# Nanobody replacements against a nucleotidyltransferase domain-containing protein

The target was a nucleotidyltransferase domain-containing protein from a Candidatus Pacearchaeota archaeon.

Target sequence: MSKKIPNIEKILDFKEFLDDIVLVTGSYANNKQTSKSDIDLVIITKEDPFKKQKLIDNLTSLFLPKFHPIVISYKDFIEMLLDTKENYGKEIFKNRLLFRNSRRYYELIKEAVKNGFRG

Starting nanobody, numbered sequentially rather than by an antibody scheme: QVQLQESGGGLEQAGDSLRLSCAASGLTVSDYAMGWFRQAPGKEREFVAYIYGSDGSTYYTNSVKGRFTISRDNAKNTVYLQMNSLKPEDTAVYYCARLISYSAYGNTHLNAYWGQGTQVTVSS

Computed backbone of the complex, before any changes:
């Protein structure tokens, strides 16, 4: 895995996210980042995403480059993939760097495919 | 098909109360985070409140804390926004939505379903 994401290891070292999918999307995921680019961090969790959103906001609040963290649930990610409209879940599918629980990520993709997702 | 229908908007005077309703079909409101957003003329749509989870946890934007209360009636599959101590700055179209993330970074258009909106106008 490329190590070109500043401060990602500090997030991975935080045990609260051990069971979550951790990935980056956006310009850092496709190597189009500039010195002014923010890091689009996504955490996909089986548990309560709203409590974890506050935690990641606090953890990353002083990082440079700036992080834009989004925490979403497994259920919401699958529903975004299955929606007929373009959305953030489909953006993640098209452009991501996986840092944690890649097996779990692909299990969610497989579940979406079983329910009609065609990528 | 998911449909969210807001109702209860109207013209009120400052200090009055108003209750908005959002009747849902095609989803079960207790299974999702449900929220209210508002859009004043010439401004971006902004978050107001959400209710989520089996325990009904709530969160409010600072400008409405203590004045507005979000609630839901699972038997009627309906979400409410009780708006007390109305101010002219509360004037907006209010939208009910299924909320995917509370994050400010573009989450209002992720996979949220929106109602048609209901106008609330508060005169001084």
């Amino acid at each position: 895995m490329s190590k070109k994401i500043p401060n990602i290891e500090k997030i991975l070292d935080f045990k609260e996210f051990l069971d979550d999918i951790v990935l980056v999307t956006g310009s850092y995921a496709n190597n189009k980042q500039t010195s002014k680019s923010d890091i689009d961090l996504v955490i996909i969790t089986k548990e309560d995403p709203f409590k974890k959103q506050k935690l990641i906001d606090n953890l990353t609040s002083l990082f440079l480059p700036k992080f834009h963290p989004i925490v979403i649930s497994y259920k919401d990610f699958i529903e975004m993939l299955l929606d007929t409209k373009e959305n953030y879940g489909k953006e993640i599918f098209k452009n991501r760097l996986l840092f944690r629980n890649s097996r779990r990520y692909y299990e969610l993709i497989k579940e979406a495919v079983k329910n009609g997702f065609r990528g | 098909q998911v449909q969210l229908q807001e109702s209860g908007g109207g013209l009120e005077q400052a200090g009055d109360s108003l209750r908005l309703s959002c009747a849902a079909s095609g989803l079960t409101v207790s299974d999702y985070a449900m929220g209210w957003f508002r859009q004043a003329p010439g401004k971006e749509r902004e978050f107001v409140a959400y209710i989520y989870g089996s325990d009904g946890s709530t969160y409010y934007t600072n400008s409405v804390k203590g004045r507005f209360t979000i609630s839901r009636d699972n038997a009627k599959n309906t979400v409410y926004l009780q708006m007390n101590s109305l101010k002219p700055e509360d004037t907006a179209v209010y939208y009910c939505a299924r909320l995917i993330s509370y994050s400010a970074y573009g989450n209002t258009h992720l996979n949220a379903y929106w109602g048609q909106g209901t106008q609330v106008t508060v005169s001084s």

All structures and effects on binding were computed, and none was tested experimentally.

## Loop contacts with target Phe50, His68 and Tyr88

The first candidate carried the binder replacements p.Asp31Pro + p.Tyr50Met + p.Tyr105Phe. Asp31 in CDR1 had grazed target Lys75, Tyr50 in CDR2 had rested on target Phe50, and Tyr105 in CDR3 on target His68. When these were introduced, predicted binding was greatly weakened. No reliable binding position emerged, so the cause remained open.

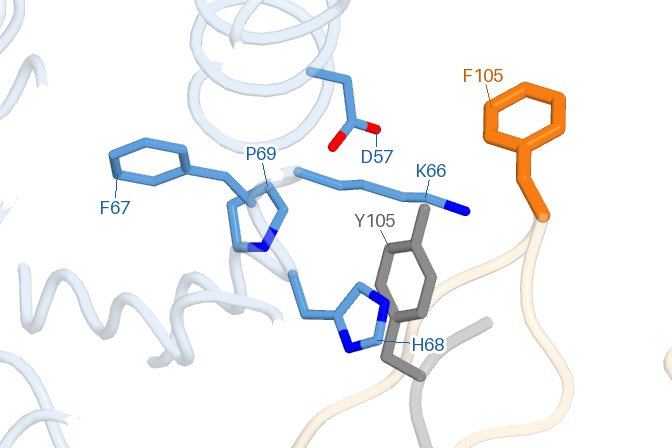
The p.Tyr105Phe replacement overlaid on the earlier pose, with the old side chain gray, the new one orange and target residues, including Phe67, His68 and Pro69, blue. Throughout, dashed lines are the polar contacts of just the one model drawn; the text goes by what most predictions agree on, which may be fewer bonds.

In p.Tyr32Arg + p.Leu110Phe, the original CDR1 tyrosine had lain against target Lys75 and hydrogen-bonded to Glu79, while the CDR3 leucine had met target Tyr88. The pair seemed to hurt modelled binding. The new contacts were uncertain, though arginine may have been unwelcome beside a positively charged lysine.

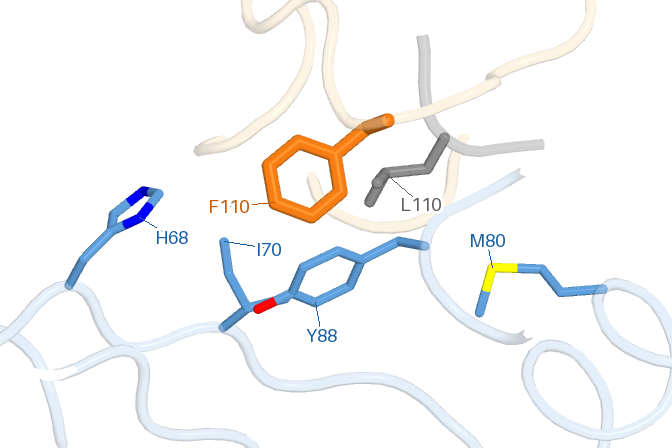
The p.Leu110Phe replacement near target Ile70, Met80 and Tyr88.

Next, p.Leu99Arg + p.Leu110Phe changed the CDR3 leucines touching target Phe50 and Tyr88, respectively. The main finding was a much weaker predicted interaction. Burying a charge at a hydrophobic contact could have been costly, although there was no dependable pose to confirm this.

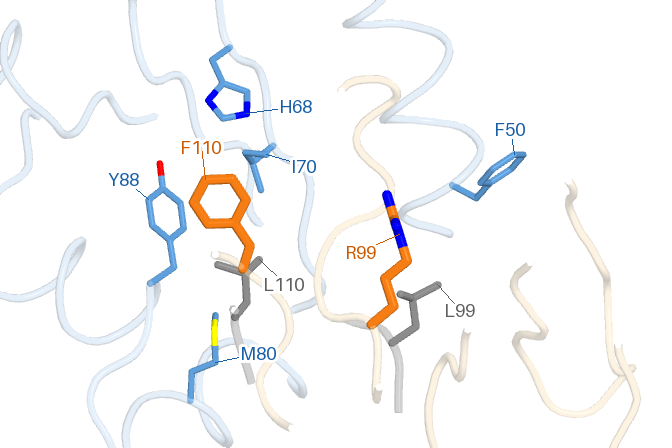
The p.Leu99Arg + p.Leu110Phe pair with target Phe50, Met80 and Tyr88.

Before p.Tyr52Val + p.Ser103Phe, the CDR2 tyrosine had covered target Asp48 and Phe50, and the CDR3 serine had brushed target Gln53, Pro69 and Ile70. Against the target, the pair made for a worse predicted binder. Its placement was unclear; valine perhaps lacked the reach of the aromatic ring.

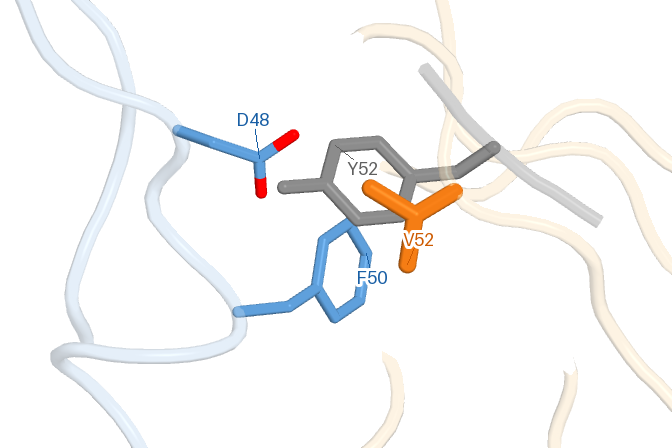
The p.Tyr52Val replacement beside target Asp48 and Phe50.

## Target Lys75, Asp76 and Glu79 and the surrounding contacts

The candidate p.Tyr50Met + p.Arg98Lys altered a ring lying on target Phe50 and the CDR3 arginine that formed salt bridges with target Asp76 and Glu79. All told, it was expected to bind more weakly. No clear pose was found. Lysine kept the charge but may have spanned two carboxylates less well than arginine's broad guanidinium group.

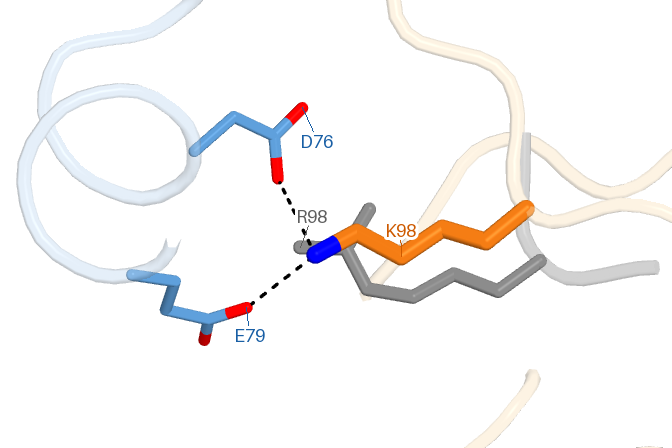
The p.Arg98Lys replacement with target Asp76 and Glu79.

With p.Asp31Trp + p.Tyr32Lys + p.Tyr105Ser, the affected contacts were those of CDR1 with target Lys75 and Glu79, and of CDR3 with target His68. Computed binding afterward was sharply reduced. The binder could not be placed reliably, and the loss of two tyrosine rings was only one possible cause.

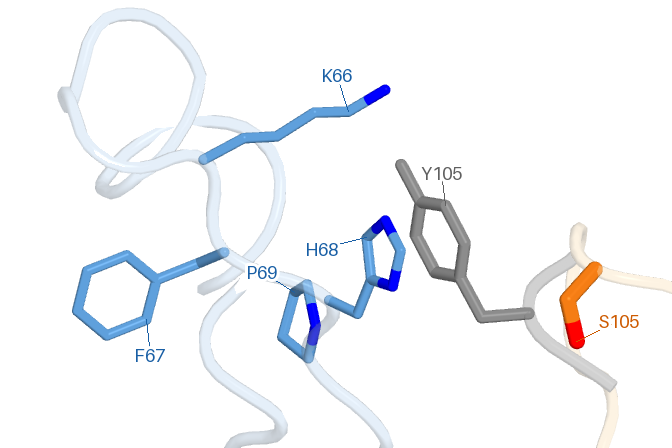
The p.Tyr105Ser replacement overlaid on the earlier pose, near target Phe67, His68 and Pro69.

The replacements p.Tyr32Phe + p.Tyr52Phe removed the hydroxyls from one ring touching target Lys75 and Glu79 and another touching target Asp48 and Phe50. When they entered the best design so far, predicted binding fell steeply. Although the new contacts were unresolved, this suggested that at least one hydroxyl mattered, possibly the one bonded to target Glu79.

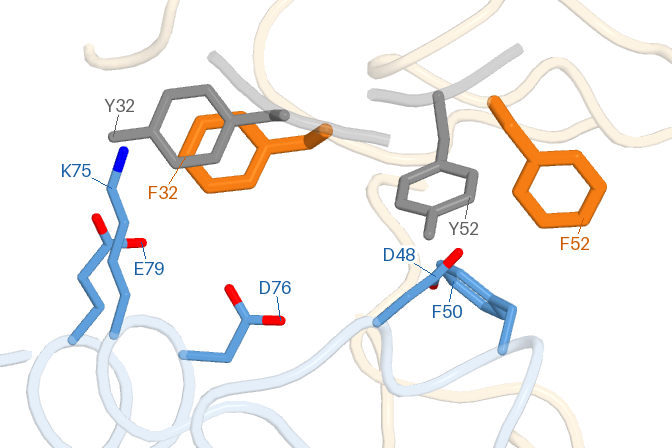
The p.Tyr32Phe + p.Tyr52Phe pair with target Asp48, Phe50, Lys75 and Glu79.

Within CDR3 came p.Tyr105Leu + p.Gly106Thr + p.Asn111Val. The tyrosine had leaned on target His68, the glycine had lacked a steady partner, and the asparagine had skimmed target Met80 and Asn87. The combination appeared to harm predicted binding. It yielded no trustworthy contacts to explain why.

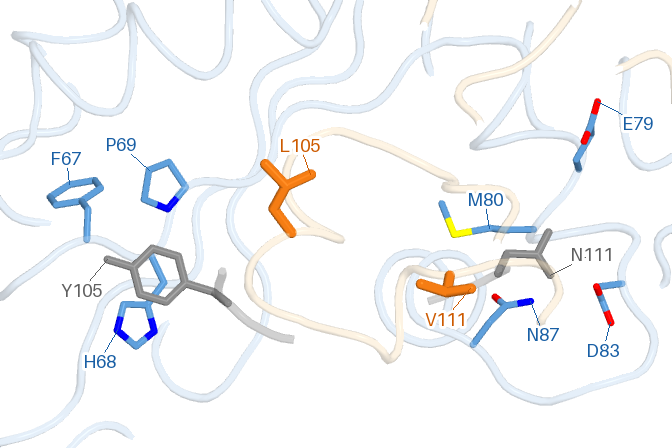
The p.Tyr105Leu + p.Asn111Val replacements overlaid on the earlier pose, near target His68, Met80 and Asn87.

The pair p.Arg98His + p.Ser101Met changed the arginine bridging target Asp76 and Glu79, and a CDR3 serine lightly touching target Phe50, Gln53 and the Ile70–Ile72 strand. The essential result was a far weaker modelled interaction. The pose was uncertain, but histidine, shorter and mostly neutral, probably could not maintain both salt bridges.

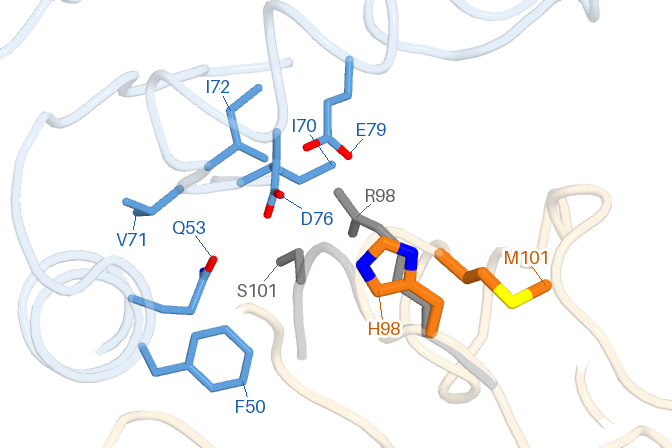
The p.Arg98His + p.Ser101Met pair overlaid on the earlier pose, near target Phe50, Ile72, Asp76 and Glu79.

In p.Ala33Phe + p.Ser101Phe, rings replaced a CDR1 alanine seated against target Phe50 and the serine grazing that residue and the nearby strand. This made for a much poorer predicted binder. With no convincing pose available, crowding around target Phe50 was a plausible inference.

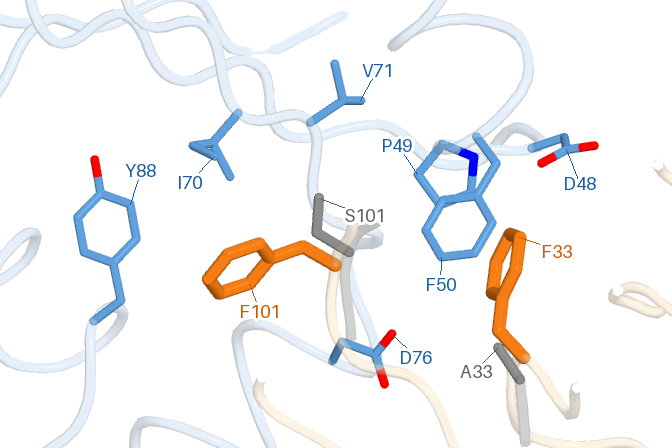
The p.Ala33Phe + p.Ser101Phe pair with target Pro49, Phe50, Ile70 and Val71.

The candidate p.Asp31Lys + p.Tyr52Glu changed a glancing contact with target Lys75 and the ring over target Asp48 and Phe50. Overall, it was predicted to bind far more weakly. Its geometry was unsettled, but each replacement may have brought like charges together, at target Lys75 and Asp48 respectively.

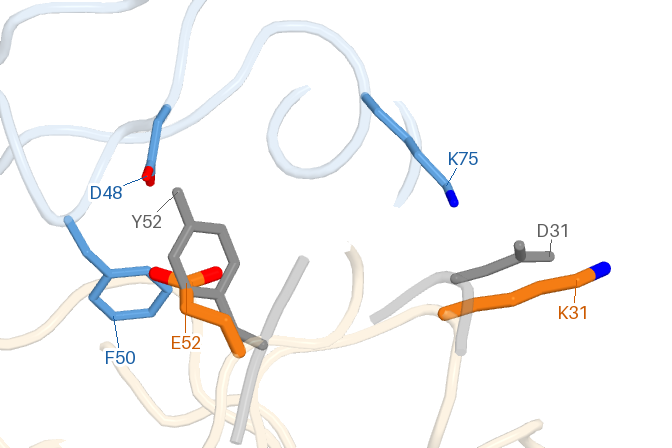
The p.Asp31Lys + p.Tyr52Glu pair with target Asp48, Phe50 and Lys75.

Then p.Asp31Ser + p.Tyr105Phe revisited the aspartate near target Lys75 and the tyrosine on target His68. Binding after these replacements was computed to be reduced. No firm contacts were available to account for the drop.

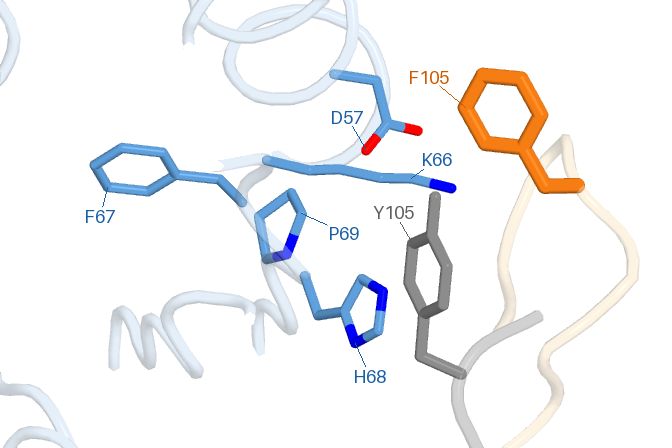
The p.Tyr105Phe replacement overlaid on the earlier pose, near target Asp57, His68 and Pro69.

The pair p.Arg98Tyr + p.Leu110Trp replaced the partner of target Asp76 and Glu79 and the leucine against target Tyr88. When both were introduced, modelled binding was severely weakened. The pose was again indeterminate. Tyrosine could not form salt bridges, and tryptophan may have been too bulky. The starting nanobody remained the best design so far.

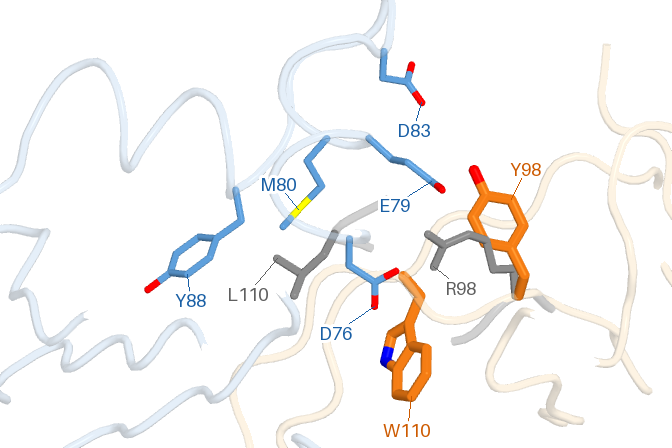
The p.Arg98Tyr + p.Leu110Trp pair overlaid on the earlier pose, near target Asp76, Glu79 and Tyr88.

## CDR3 along the target strand from His68 to Ile72

In p.Leu99Met + p.Tyr105Leu, the original leucine had touched target Phe50 and the tyrosine target His68. The pair seemed to help predicted binding and was carried forward.

Binder Met99 stayed on target Phe50, while binder Leu105 had no steady contact. The pose shifted: binder Tyr50 gained packing and a hydrogen bond with target Asp48, and binder Tyr52 reached target Pro49. Binder Ile100 left target Asp76 and Met80, and binder Tyr102 left target Phe50. Flexible methionine may have preserved a hydrophobic contact while letting the loops resettle. However, p.Tyr105Leu had also appeared in a poorer candidate, and neither replacement was tested alone.

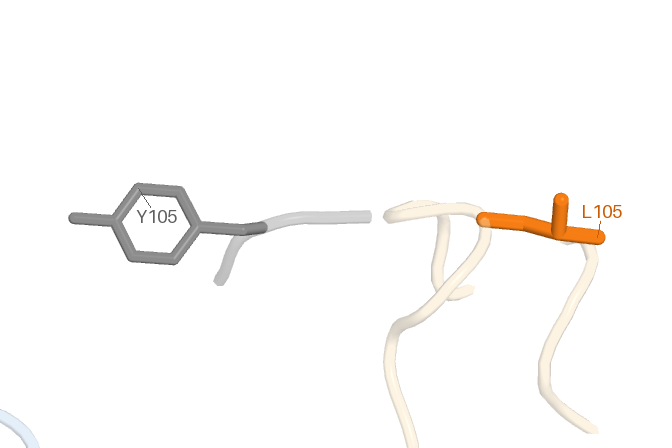
The p.Tyr105Leu replacement, with the old binder overlaid on the new pose and no target residue close enough to draw.

That design received p.Ser101Gly + p.Ala104Pro + p.Gly106Thr. In its shifted pose, binder Ser101 had nestled against target Pro49, Ile72 and Asp76, hydrogen-bonding to Asp76 and the backbone of target Ser73. Binder Ala104 and Gly106 had lacked steady partners. The key result was a much stronger predicted interaction, making this the best design so far.

The pose moved again. Binder Gly101 only brushed target Phe50, Ile70 and Val71, the new proline grazed target Asp57, and the threonine settled against target His68. Binder Tyr32, Tyr52 and Ile100 gained packing with target Lys75, Phe50 and Ile72, respectively. Binder Tyr50 lost target Asp48, and binder Ser57 lost a hydrogen bond to target Lys51.

Glycine's backbone freedom and proline's rigidity may together have reshaped CDR3 enough to outweigh the lost hydrogen bonds. Leucine at 105 and threonine at 106 had earlier fared worse alongside p.Asn111Val, suggesting that the rest of the loop mattered.

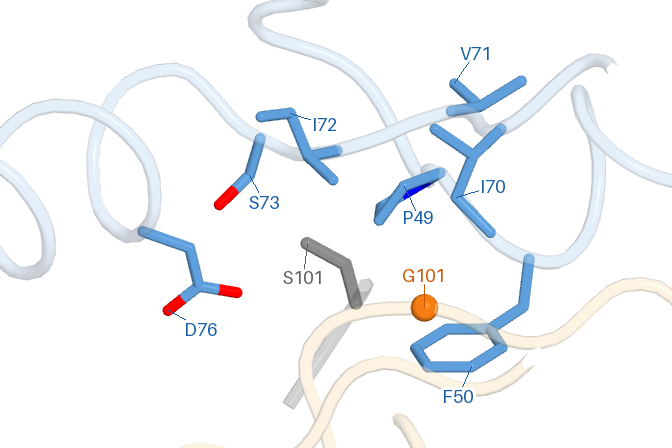
The p.Ser101Gly replacement with target Pro49, Phe50, Ile72, Ser73 and Asp76.

Onto this design went p.Ser57Asp + p.Thr108Phe. The CDR2 serine had by then no steady contact, and the CDR3 threonine had only skimmed target Ile70. Against the target, the pair made for a better predicted binder and was kept.

Binder Phe108 lay against target Ile70 and Tyr88, whereas the new aspartate found no steady partner. The backbone of binder Leu105 gained a hydrogen bond to the target's Asp57, and binder Tyr32 lost its packing with target Lys75. The added ring probably covered more hydrophobic surface, though a contribution from the aspartate could not be excluded.

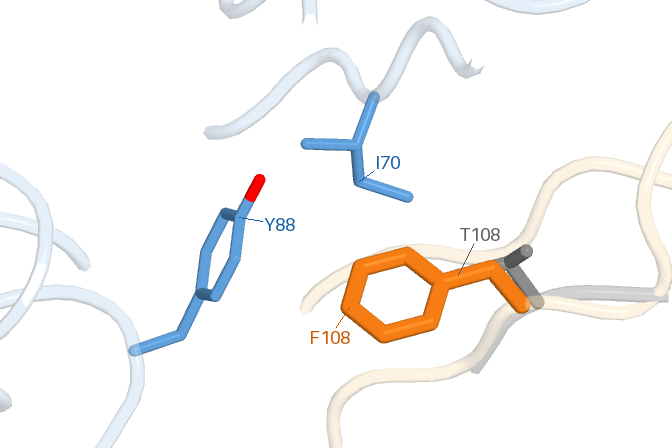
The p.Thr108Phe replacement with target Ile70 and Tyr88.

## The whole interface

The best design overall carried p.Ser57Asp + p.Leu99Met + p.Ser101Gly + p.Ala104Pro + p.Tyr105Leu + p.Gly106Thr + p.Thr108Phe. It was predicted to bind far better than the start, through a confidently modelled interface.

Final sequence: QVQLQESGGGLEQAGDSLRLSCAASGLTVSDYAMGWFRQAPGKEREFVAYIYGSDGDTYYTNSVKGRFTISRDNAKNTVYLQMNSLKPEDTAVYYCARMIGYSPLTNFHLNAYWGQGTQVTVSS

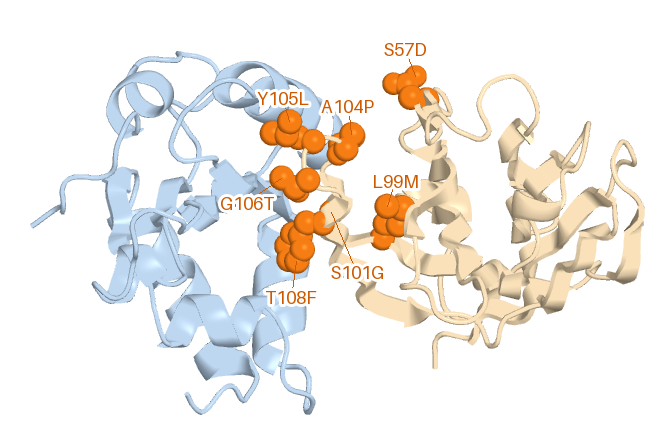
The final complex, with the target pale blue, the binder pale orange and side chains differing from the start as orange spheres.

The predictions favored surrounding target Phe50 with the binder's small Ala33, aromatic Tyr50 and Tyr52, and flexible, nonpolar Met99, while keeping binder Arg98 for target Asp76 and Glu79. Hydrophobic binder residues Ile100, Phe108 and Leu110 suited the patch formed by target Ile70, Ile72, Met80 and Tyr88. The favored CDR3 had glycine at 101 and proline at 104. Its Ser103 and Leu105 backbone hydrogen-bonded to target Asp57, that leucine also touched target Ser61 and Pro69, and its Thr106 met target His68.

The predictions disfavored candidates that replaced binder Arg98 or the tyrosines at 32, 50 and 52, put charge at 52 or 99, or added bulk at 33, 101, 103 or 110. Because replacements always came in groups, these preferences were inferences from combinations.